Nanobody designs against an Actinomycetes tail terminator

The target was the tail terminator from Actinomycetes: MNLAAVMDEVGSKLEKVPGLRVRAYNADSVAPPAAIVLLPEEITYDETYARGSDSMTLIVDVLVGKASDRASRTTLAEYADGSGVKSIKRTVDNSDSNRYRSCDTVTVRKCEFPVASMGGIEYLMASFHVDITGPGA

The starting nanobody, numbered sequentially along its chain, was: QVQLVESGGGLVQPGGSLRLSCVDSRSSDLIRSQNWYRQAPGKERELVAALRSNGNTNYADSVKGRFTISRDNAKNTVYLQMRDLKPEDTAVYYCNLIYLSPFLENPWGQGTQVTVSS

Predicted complex (target, then binder):
């Protein structure tokens, strides 16, 4: 499974979400709402098979907006919803209508709602755990 | 919003044991590692033990075989089991979290004193 290709393809799906910027930069240079696809903690290889399956979990962090802005809570809810044009799960999950070239399965399993603090200002975040499987090398 | 509370420090004789606890006020799967540091008077803060989210551990050479880091997920608590304590282990012990996200600040606890003397 090609890690860079999978991360790029997830990023390209996220770019279709209206108003969402997809970035690889630190938070100081990013205007919300913005998403970043993080490197996985680990990749699990199927070491015993020539055509085994690899697996990993990617984290997609979405910095939504300042906690003090009234619209931030509404936007957070739209990103976290399981459906809708702004739904991260709907946008990222593979399906017959949303295929991936770089891997076999993509499933958003979990969303957490941390609060970021940057320069003393609180921001709402949604953090998505994306389970991925793909062909072994 | 995340607060870390250390406990379990105290005065102990050489060769003794202590177990430090670090309670995390919130559980999160965004944690990359949970760590114990220590700082002796007049010295720089040093890493003592690290527990990665994947279960891997890392220890300073000076404590290998004597200290064990572990986690109880049900209690949101990280432990440092210290055995065969020596005077050079005397320090303030701090716990810390490192997050995966660049958007999240890595919190530190206030520290707990460990004193090893006869």
């Amino acid at each position: 499974m090609n890690l860079a290709a999978v991360m790029d393809e997830v990023g390209s799906k996220l770019e279709k979400v209206p108003g969402l910027r997809v970035r690889a930069y630190n938070a100081d240079s990013v205007a919300p709402p913005a998403a970043i696809v993080l490197l996985p903690e680990e990749i699990t290889y199927d070491e015993t098979y020539a055509r085994g399956s690899d697996s990993m979990t990617l984290i997609v962090d979405v910095l939504v907006g300042k906690a003090s802005d009234r619209a931030s809570r509404t936007t957070l809810a739209e990103y976290a919803d399981g459906s809708g044009v702004k739904s991260i799960k709907r946008t990222v999950d593979n399906s017959d209508s949303n295929r991936y070239r770089s891997c076999d399965t993509v499933t958003v399993r979990k969303c957490e709602f941390p609060v970021a603090s940057m320069g003393g200002i609180e921001y709402l975040m949604a953090s998505f755990h994306v389970d991925i499987t793909g062909p072994g090398a | 919003q995340v607060q870390l509370v250390e406990s379990g420090g105290g005065l102990v004789q050489p060769g003794g044991s202590l177990r430090l606890s670090c309670v995390d006020s919130r559980s999160s799967d965004l944690i990359r590692s949970q760590n114990w540091y220590r700082q002796a008077p007049g010295k720089e803060r040093e890493l003592v033990a690290a527990l990665r989210s994947n279960g891997n551990t890392n220890y300073a050479d000076s404590v290998k075989g004597r200290f064990t880091i572990s986690r109880d997920n049900a209690k949101n608590t990280v432990y440092l089991q210290m055995r065969d304590l020596k005077p050079e282990d005397t320090a303030v012990y701090y716990c810390n979290l490192i997050y995966l996200s660049p958007f999240l600040e890595n919190p530190w606890g206030q520290g707990t004193q460990v004193t090893v003397s006869s």

All structures and binding effects described here were predicted by computation, and none was measured.

Design 1 made the replacements R32E, N54G and L104F. Binder R32 and N54 had grazed target E41 and E42, respectively, while L104 in CDR3 had rested against target P114, A116 and M125. The design ranked far lower than the start, which remained the working design. No reliable bound structure emerged. A glutamate near target E41 may have been repelled, but the three effects could not be separated.

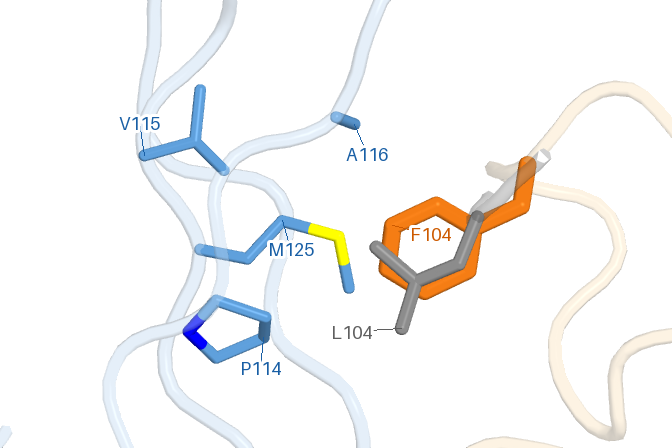
L104F beside target P114, V115, A116 and M125, with the old side chain in gray, the new one in orange and target residues in blue. In every panel, a dashed line is a polar contact in that particular model; a bond that most other predictions lack is treated as absent in the text.

Design 2 combined D29R, L30T and E105F. In CDR1, D29 had formed a salt bridge with target K110 and a backbone hydrogen bond to target E112, and L30 had touched target P114 and S127. In CDR3, E105 had lain against target S117. This design scored below the working design and could not be placed with confidence. Reversing the charge beside a lysine and shrinking a hydrophobic contact were both plausible costs.

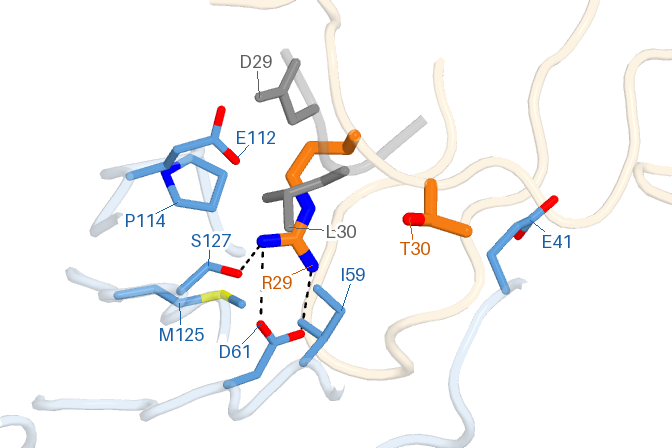
D29R and L30T, with target residues including I59, E112, P114 and S127.

Design 3 introduced two lysines, D29K and N54K, where the aspartate had paired with target K110 and the CDR2 asparagine had brushed target E42. It ranked lower than the working design. Its placement was uncertain, but a lysine at binder position 29 would probably have exchanged attraction to target K110 for repulsion.

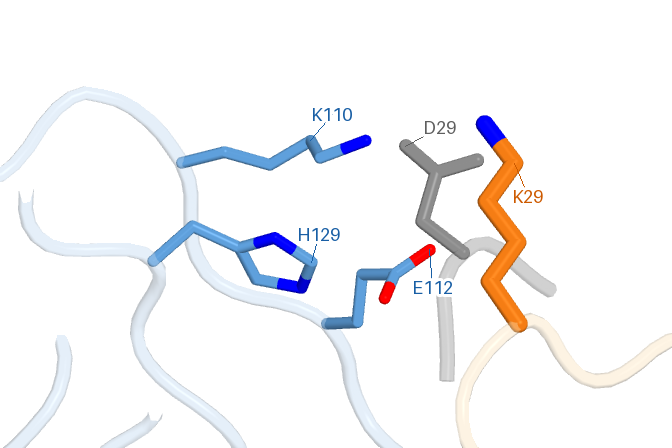
D29K near target K110, E112 and H129.

Design 4 carried R32K, I98R and L100R. Binder L100 had leaned on target E41, R32 had only just reached it, and I98 had made no lasting contact. The ranking was about level, and the working design was kept. Binder R100 formed a salt bridge with target E41, touched target I59 and hydrogen-bonded to the backbone of target L39, while binder K32 and R98 had no consistent partner. The added contacts did not explain the unchanged ranking.

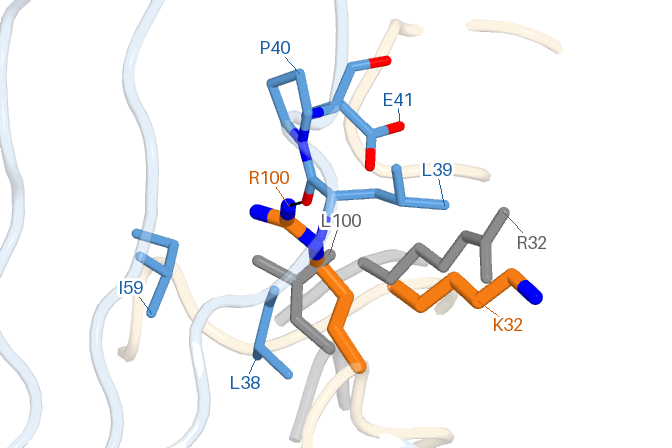
L100R and R32K with target L38, L39, P40, E41 and I59.

In design 5 the replacements were S28T, R32Y and N106D. Binder S28 and R32 had made glancing contact with target E112 and E41, respectively, and binder N106 had no regular partner. The result scored far below the working design, with no dependable model of the complex. Removing a positive charge and adding a negative one may have suited this acidic surface poorly.

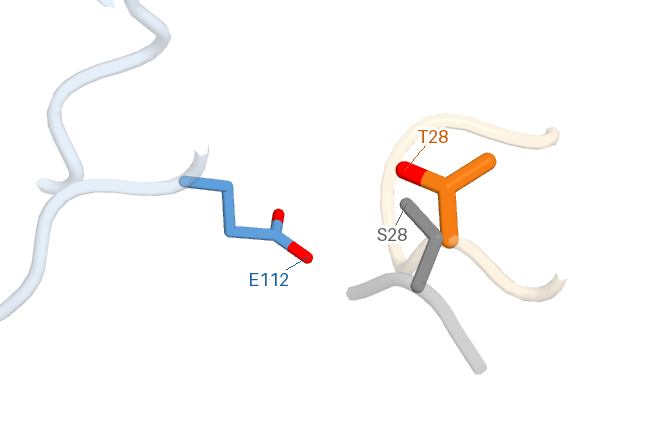
S28T next to target E112.

Design 6 changed CDR3 with L100K and F103Y. The leucine had touched target E41, and the phenylalanine had sat against target I36, D61, L63 and M125. The pair ranked higher and became the working design. Binder K100 contacted target E41 and I59, and binder Y103 kept the same neighbors as the old ring. Lysine probably suited the nearby glutamate, while tyrosine preserved aromatic packing and added a polar group, but neither could be credited alone.

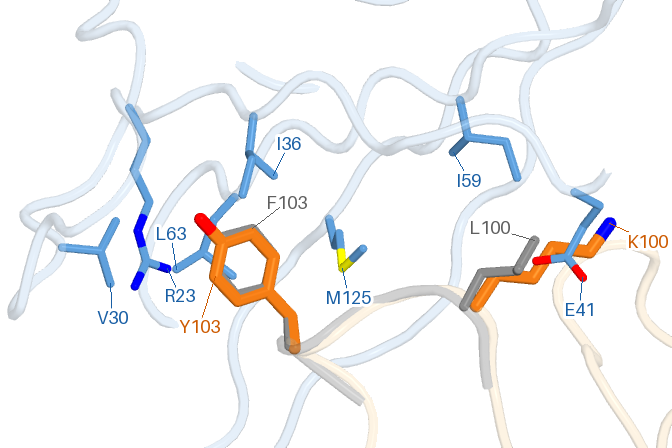
F103Y and L100K, with target residues including I36, E41, I59, L63 and M125.

Design 7 paired P102K with L104Y. Binder P102 had rested on target L38, and binder L104 on target P114 and A116. It ranked far lower than the working design. The new lysine hydrogen-bonded to the backbone of target A27, and the new tyrosine hydrogen-bonded to target D61 and S127 while touching target P114 and M125. Binder Y103, however, lost its contact with target D61. The extra bonds may have come at the expense of the loop's fit, with a restraining proline gone and a bulky ring added.

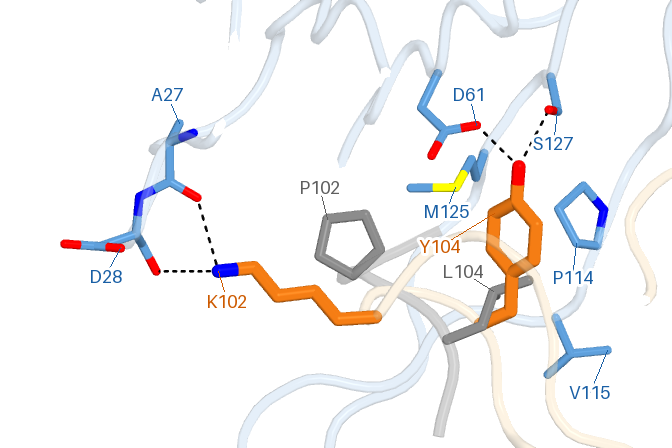
L104Y and P102K, with target residues including A27, D61, P114, M125 and S127.

Design 8 made S101T and L104I, where the serine had hydrogen-bonded to target D61 and the leucine had met target P114 and A116. It scored above the working design and took its place. Binder T101 kept the hydrogen bond and reached target M125, while binder I104 touched target P114. Elsewhere, binder Y103 gained a backbone-to-backbone hydrogen bond with target S117, binder L30 a backbone hydrogen bond to target E112, and binder R32 closer contact with target E41. These scattered gains suggested that the loops had settled more snugly.

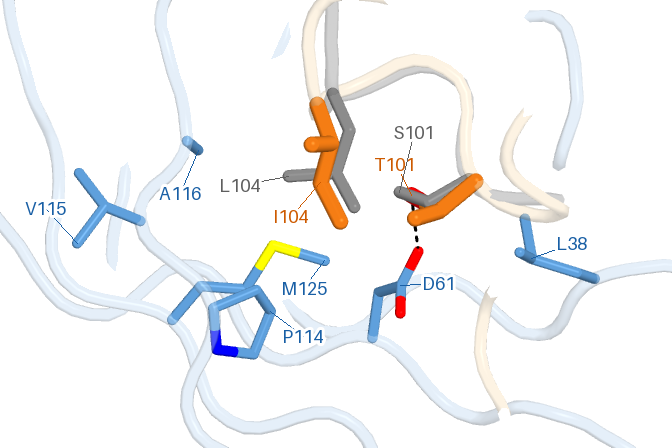
S101T and L104I, with target residues including D61, P114, A116 and M125.

Design 9 combined D29Q, N54L and P102E. The old residues had supplied, in order, the salt bridge to target K110, a hydrogen bond to target E42 and packing against target L38. The ranking fell far below that of the working design, and no trustworthy binding arrangement was found. Any of the three could have contributed: glutamine lacks the charge for a salt bridge, a leucine side chain cannot hydrogen-bond, and glutamate is a poor partner for leucine.

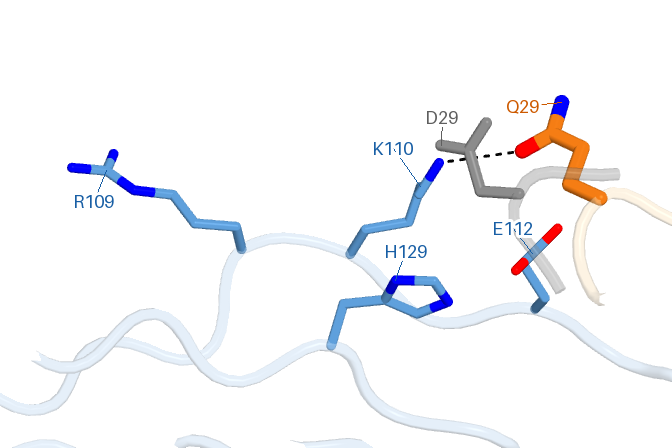
D29Q near target R109, K110, E112 and H129.

Design 10 introduced L30F and E105Q. Binder L30 had nestled among target I59, E112, P114 and S127, and binder E105 had touched target S117. It scored far below the working design. Its position on the target was unresolved, so crowding by the larger ring and loss of the glutamate's charge were only possible explanations.

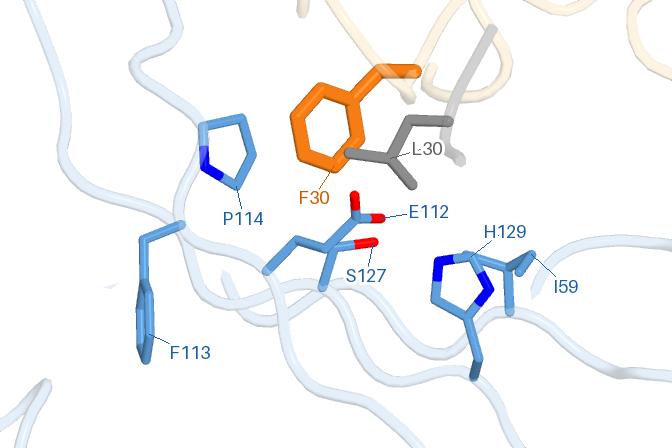
L30F among target I59, E112, F113, P114, S127 and H129.

Design 11 made R32K, N56R and T101S. Binder R32 had by then formed a salt bridge with target E41, N56 in CDR2 had no stable contact, and binder T101 had engaged target D61 and M125. This design ranked higher, and all three replacements passed into the working design. Binder K32 touched target E41 without the salt bridge, binder S101 kept the bond to target D61, and binder R56 found no lasting partner. Binder L30 also reached target H129, and binder I104 reached target M125. That packing, or extra positive charge near an acidic surface, may have helped.

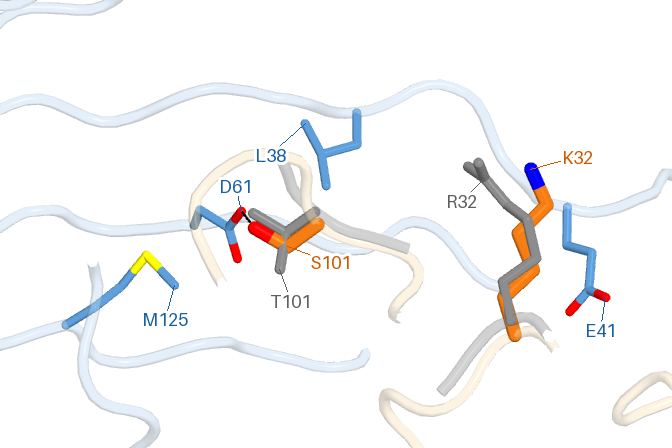
T101S and R32K with target L38, E41, D61 and M125.

Design 12 carried S53I, P102I and Y103F. Binder S53 had no regular contact, and P102 had rested on target L38. Binder Y103 had lain against target I36, D61, L63, M118 and M125, with its backbone bonded to target S117. The design ranked far lower than the working design. Binder F103 retained all those contacts and I53 gained none, but I102 met target Y25 in place of L38, and binder I104 lost target M125. A change in loop shape without the proline seemed the likeliest cause, though it was not isolated.

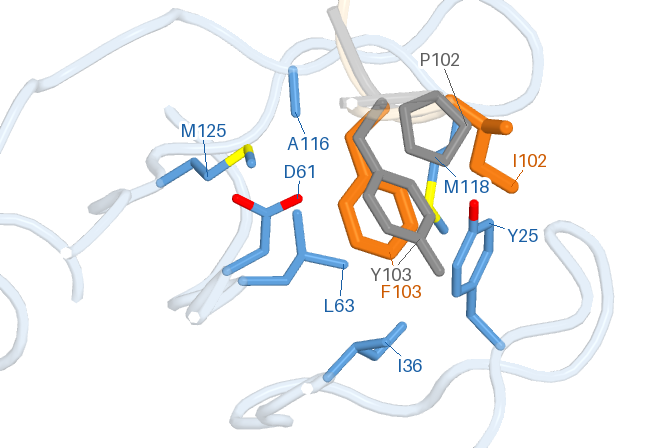
Y103F and P102I, with target residues including Y25, I36, D61, L63, M118 and M125.

Design 13 altered CDR3 with P102E, Y103T and E105D. The proline had touched target L38, the tyrosine had covered the patch around target L63, and the glutamate had hydrogen-bonded to target S117. It came out far below the working design and lacked a convincing bound structure. Threonine probably could not cover the same surface as a ring, and the other replacements may have loosened the loop further.

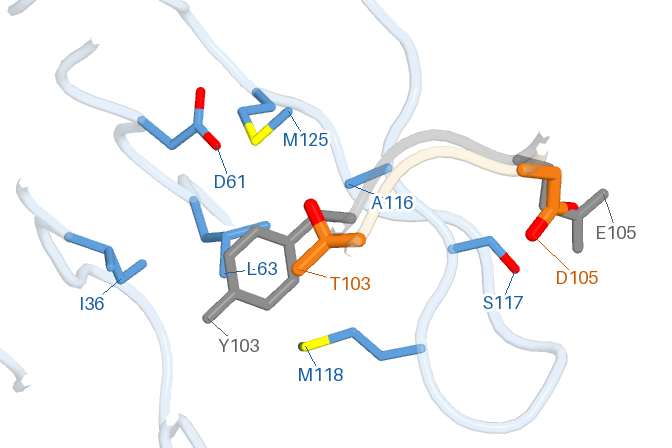
Y103T and E105D laid onto the working design's pose, with target residues including I36, L63, S117, M118 and M125.

In design 14 the replacements were S27R, K100Y and Y103E. Binder S27 had skimmed target E112, binder K100 had lain along target E41, and binder Y103 had occupied the largely hydrophobic patch. The design scored far below the working design, with no reliable placement. A glutamate among nonpolar side chains and near target D61 was a likely liability, as was losing the positive charge beside target E41.

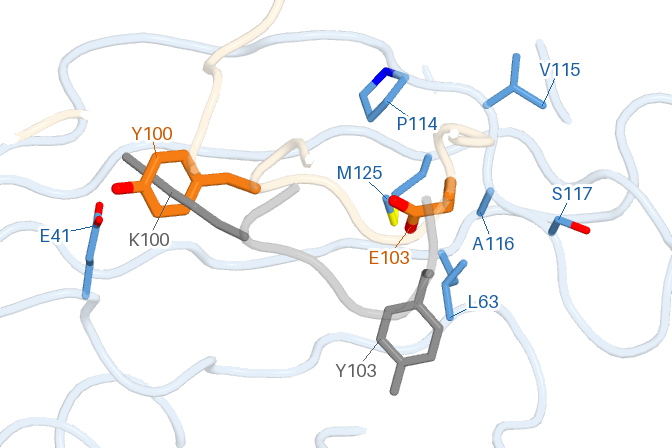
Y103E and K100Y laid onto the working design's pose, with target residues including E41, L63, S117 and M125.

Design 15 paired S101N with I104F. The serine had bonded to target D61, and the isoleucine had touched target P114 and M125. It ranked far lower than the working design. Both new residues kept those partners, with the asparagine adding target L38 and the phenylalanine target A116. However, binder L30 lost target H129 and its backbone bond to target E112, and binder Y103 lost target L63. The larger side chains may have pushed other parts of the interface out of position.

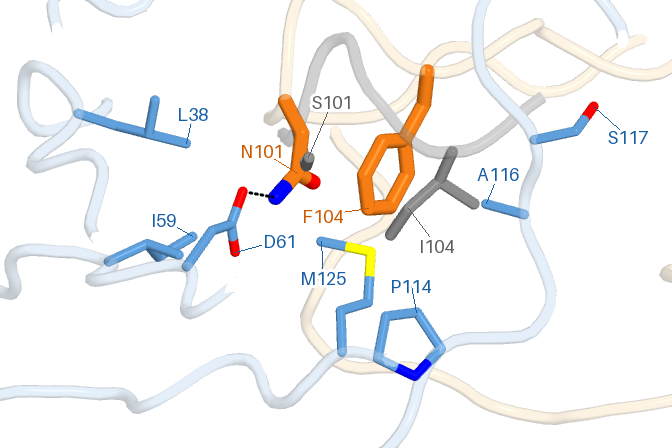
I104F and S101N, with target residues including L38, D61, P114, A116 and M125.

Design 16 combined Y103E and I104L, replacing the ring that had contacted target I36, D61, L63, M118 and M125 and the isoleucine beside target P114 and M125. It scored far below the working design and could not be confidently positioned. Since leucine had been accommodated at position 104 in earlier working designs, the glutamate was the more probable cause.

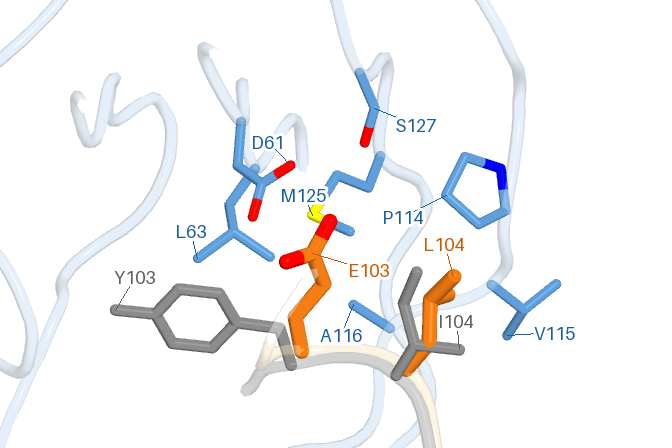
Y103E and I104L laid onto the working design's pose, with target residues including D61, L63, P114 and M125.

Design 17 made S101T and I104T, at the serine bonded to target D61 and the isoleucine resting on target P114 and M125. It ranked lower than the working design. Binder T101 kept the bond and touched target M125, while binder T104 exchanged the packing for a hydrogen bond to the backbone of target V115. Because T101 had appeared in an earlier working design, the lost hydrophobic contact at 104 seemed the likelier cost, though both may have contributed.

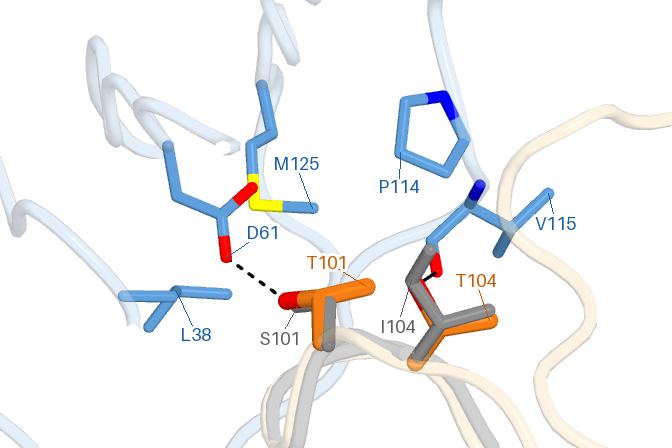
S101T and I104T with target L38, D61, P114, V115 and M125.

The best overall was design 11, which differed from the start by R32K, N56R, L100K, F103Y and L104I. It ranked far higher than the start, and its predicted interface was of moderate confidence.

Its sequence was: QVQLVESGGGLVQPGGSLRLSCVDSRSSDLIKSQNWYRQAPGKERELVAALRSNGRTNYADSVKGRFTISRDNAKNTVYLQMRDLKPEDTAVYYCNLIYKSPYIENPWGQGTQVTVSS

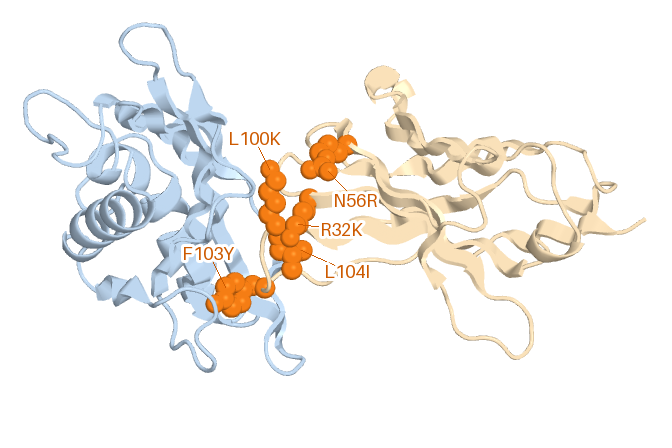
The whole final complex, with the target in pale blue, the binder in pale orange and the side chains that differ from the start as orange spheres.

Against this target, the predictions favored a CDR3 with an aromatic residue at 103, covering target I36, L63, M118 and M125 and pairing its backbone with target S117. Around it, they favored a small hydroxyl residue at 101 for target D61, proline at 102 against target L38, and a medium aliphatic residue at 104 against target P114. In CDR1, the higher-ranked designs kept D29 for target K110 and L30 among target I59, P114 and S127. The best design also set lysines at 32 and 100 beside target E41, and used binder S28, N54 and E105 for hydrogen bonds to target E112, E42 and S117, respectively.

The predictions disfavored designs that removed the binder's negative charge at 29, leucine at 30, proline at 102 or ring at 103, or that put an aromatic or polar side chain at 104. Every design changed several residues, so these preferences were inferred from combinations. New hydrogen bonds at a replaced residue did not raise the ranking when established packing was lost with them.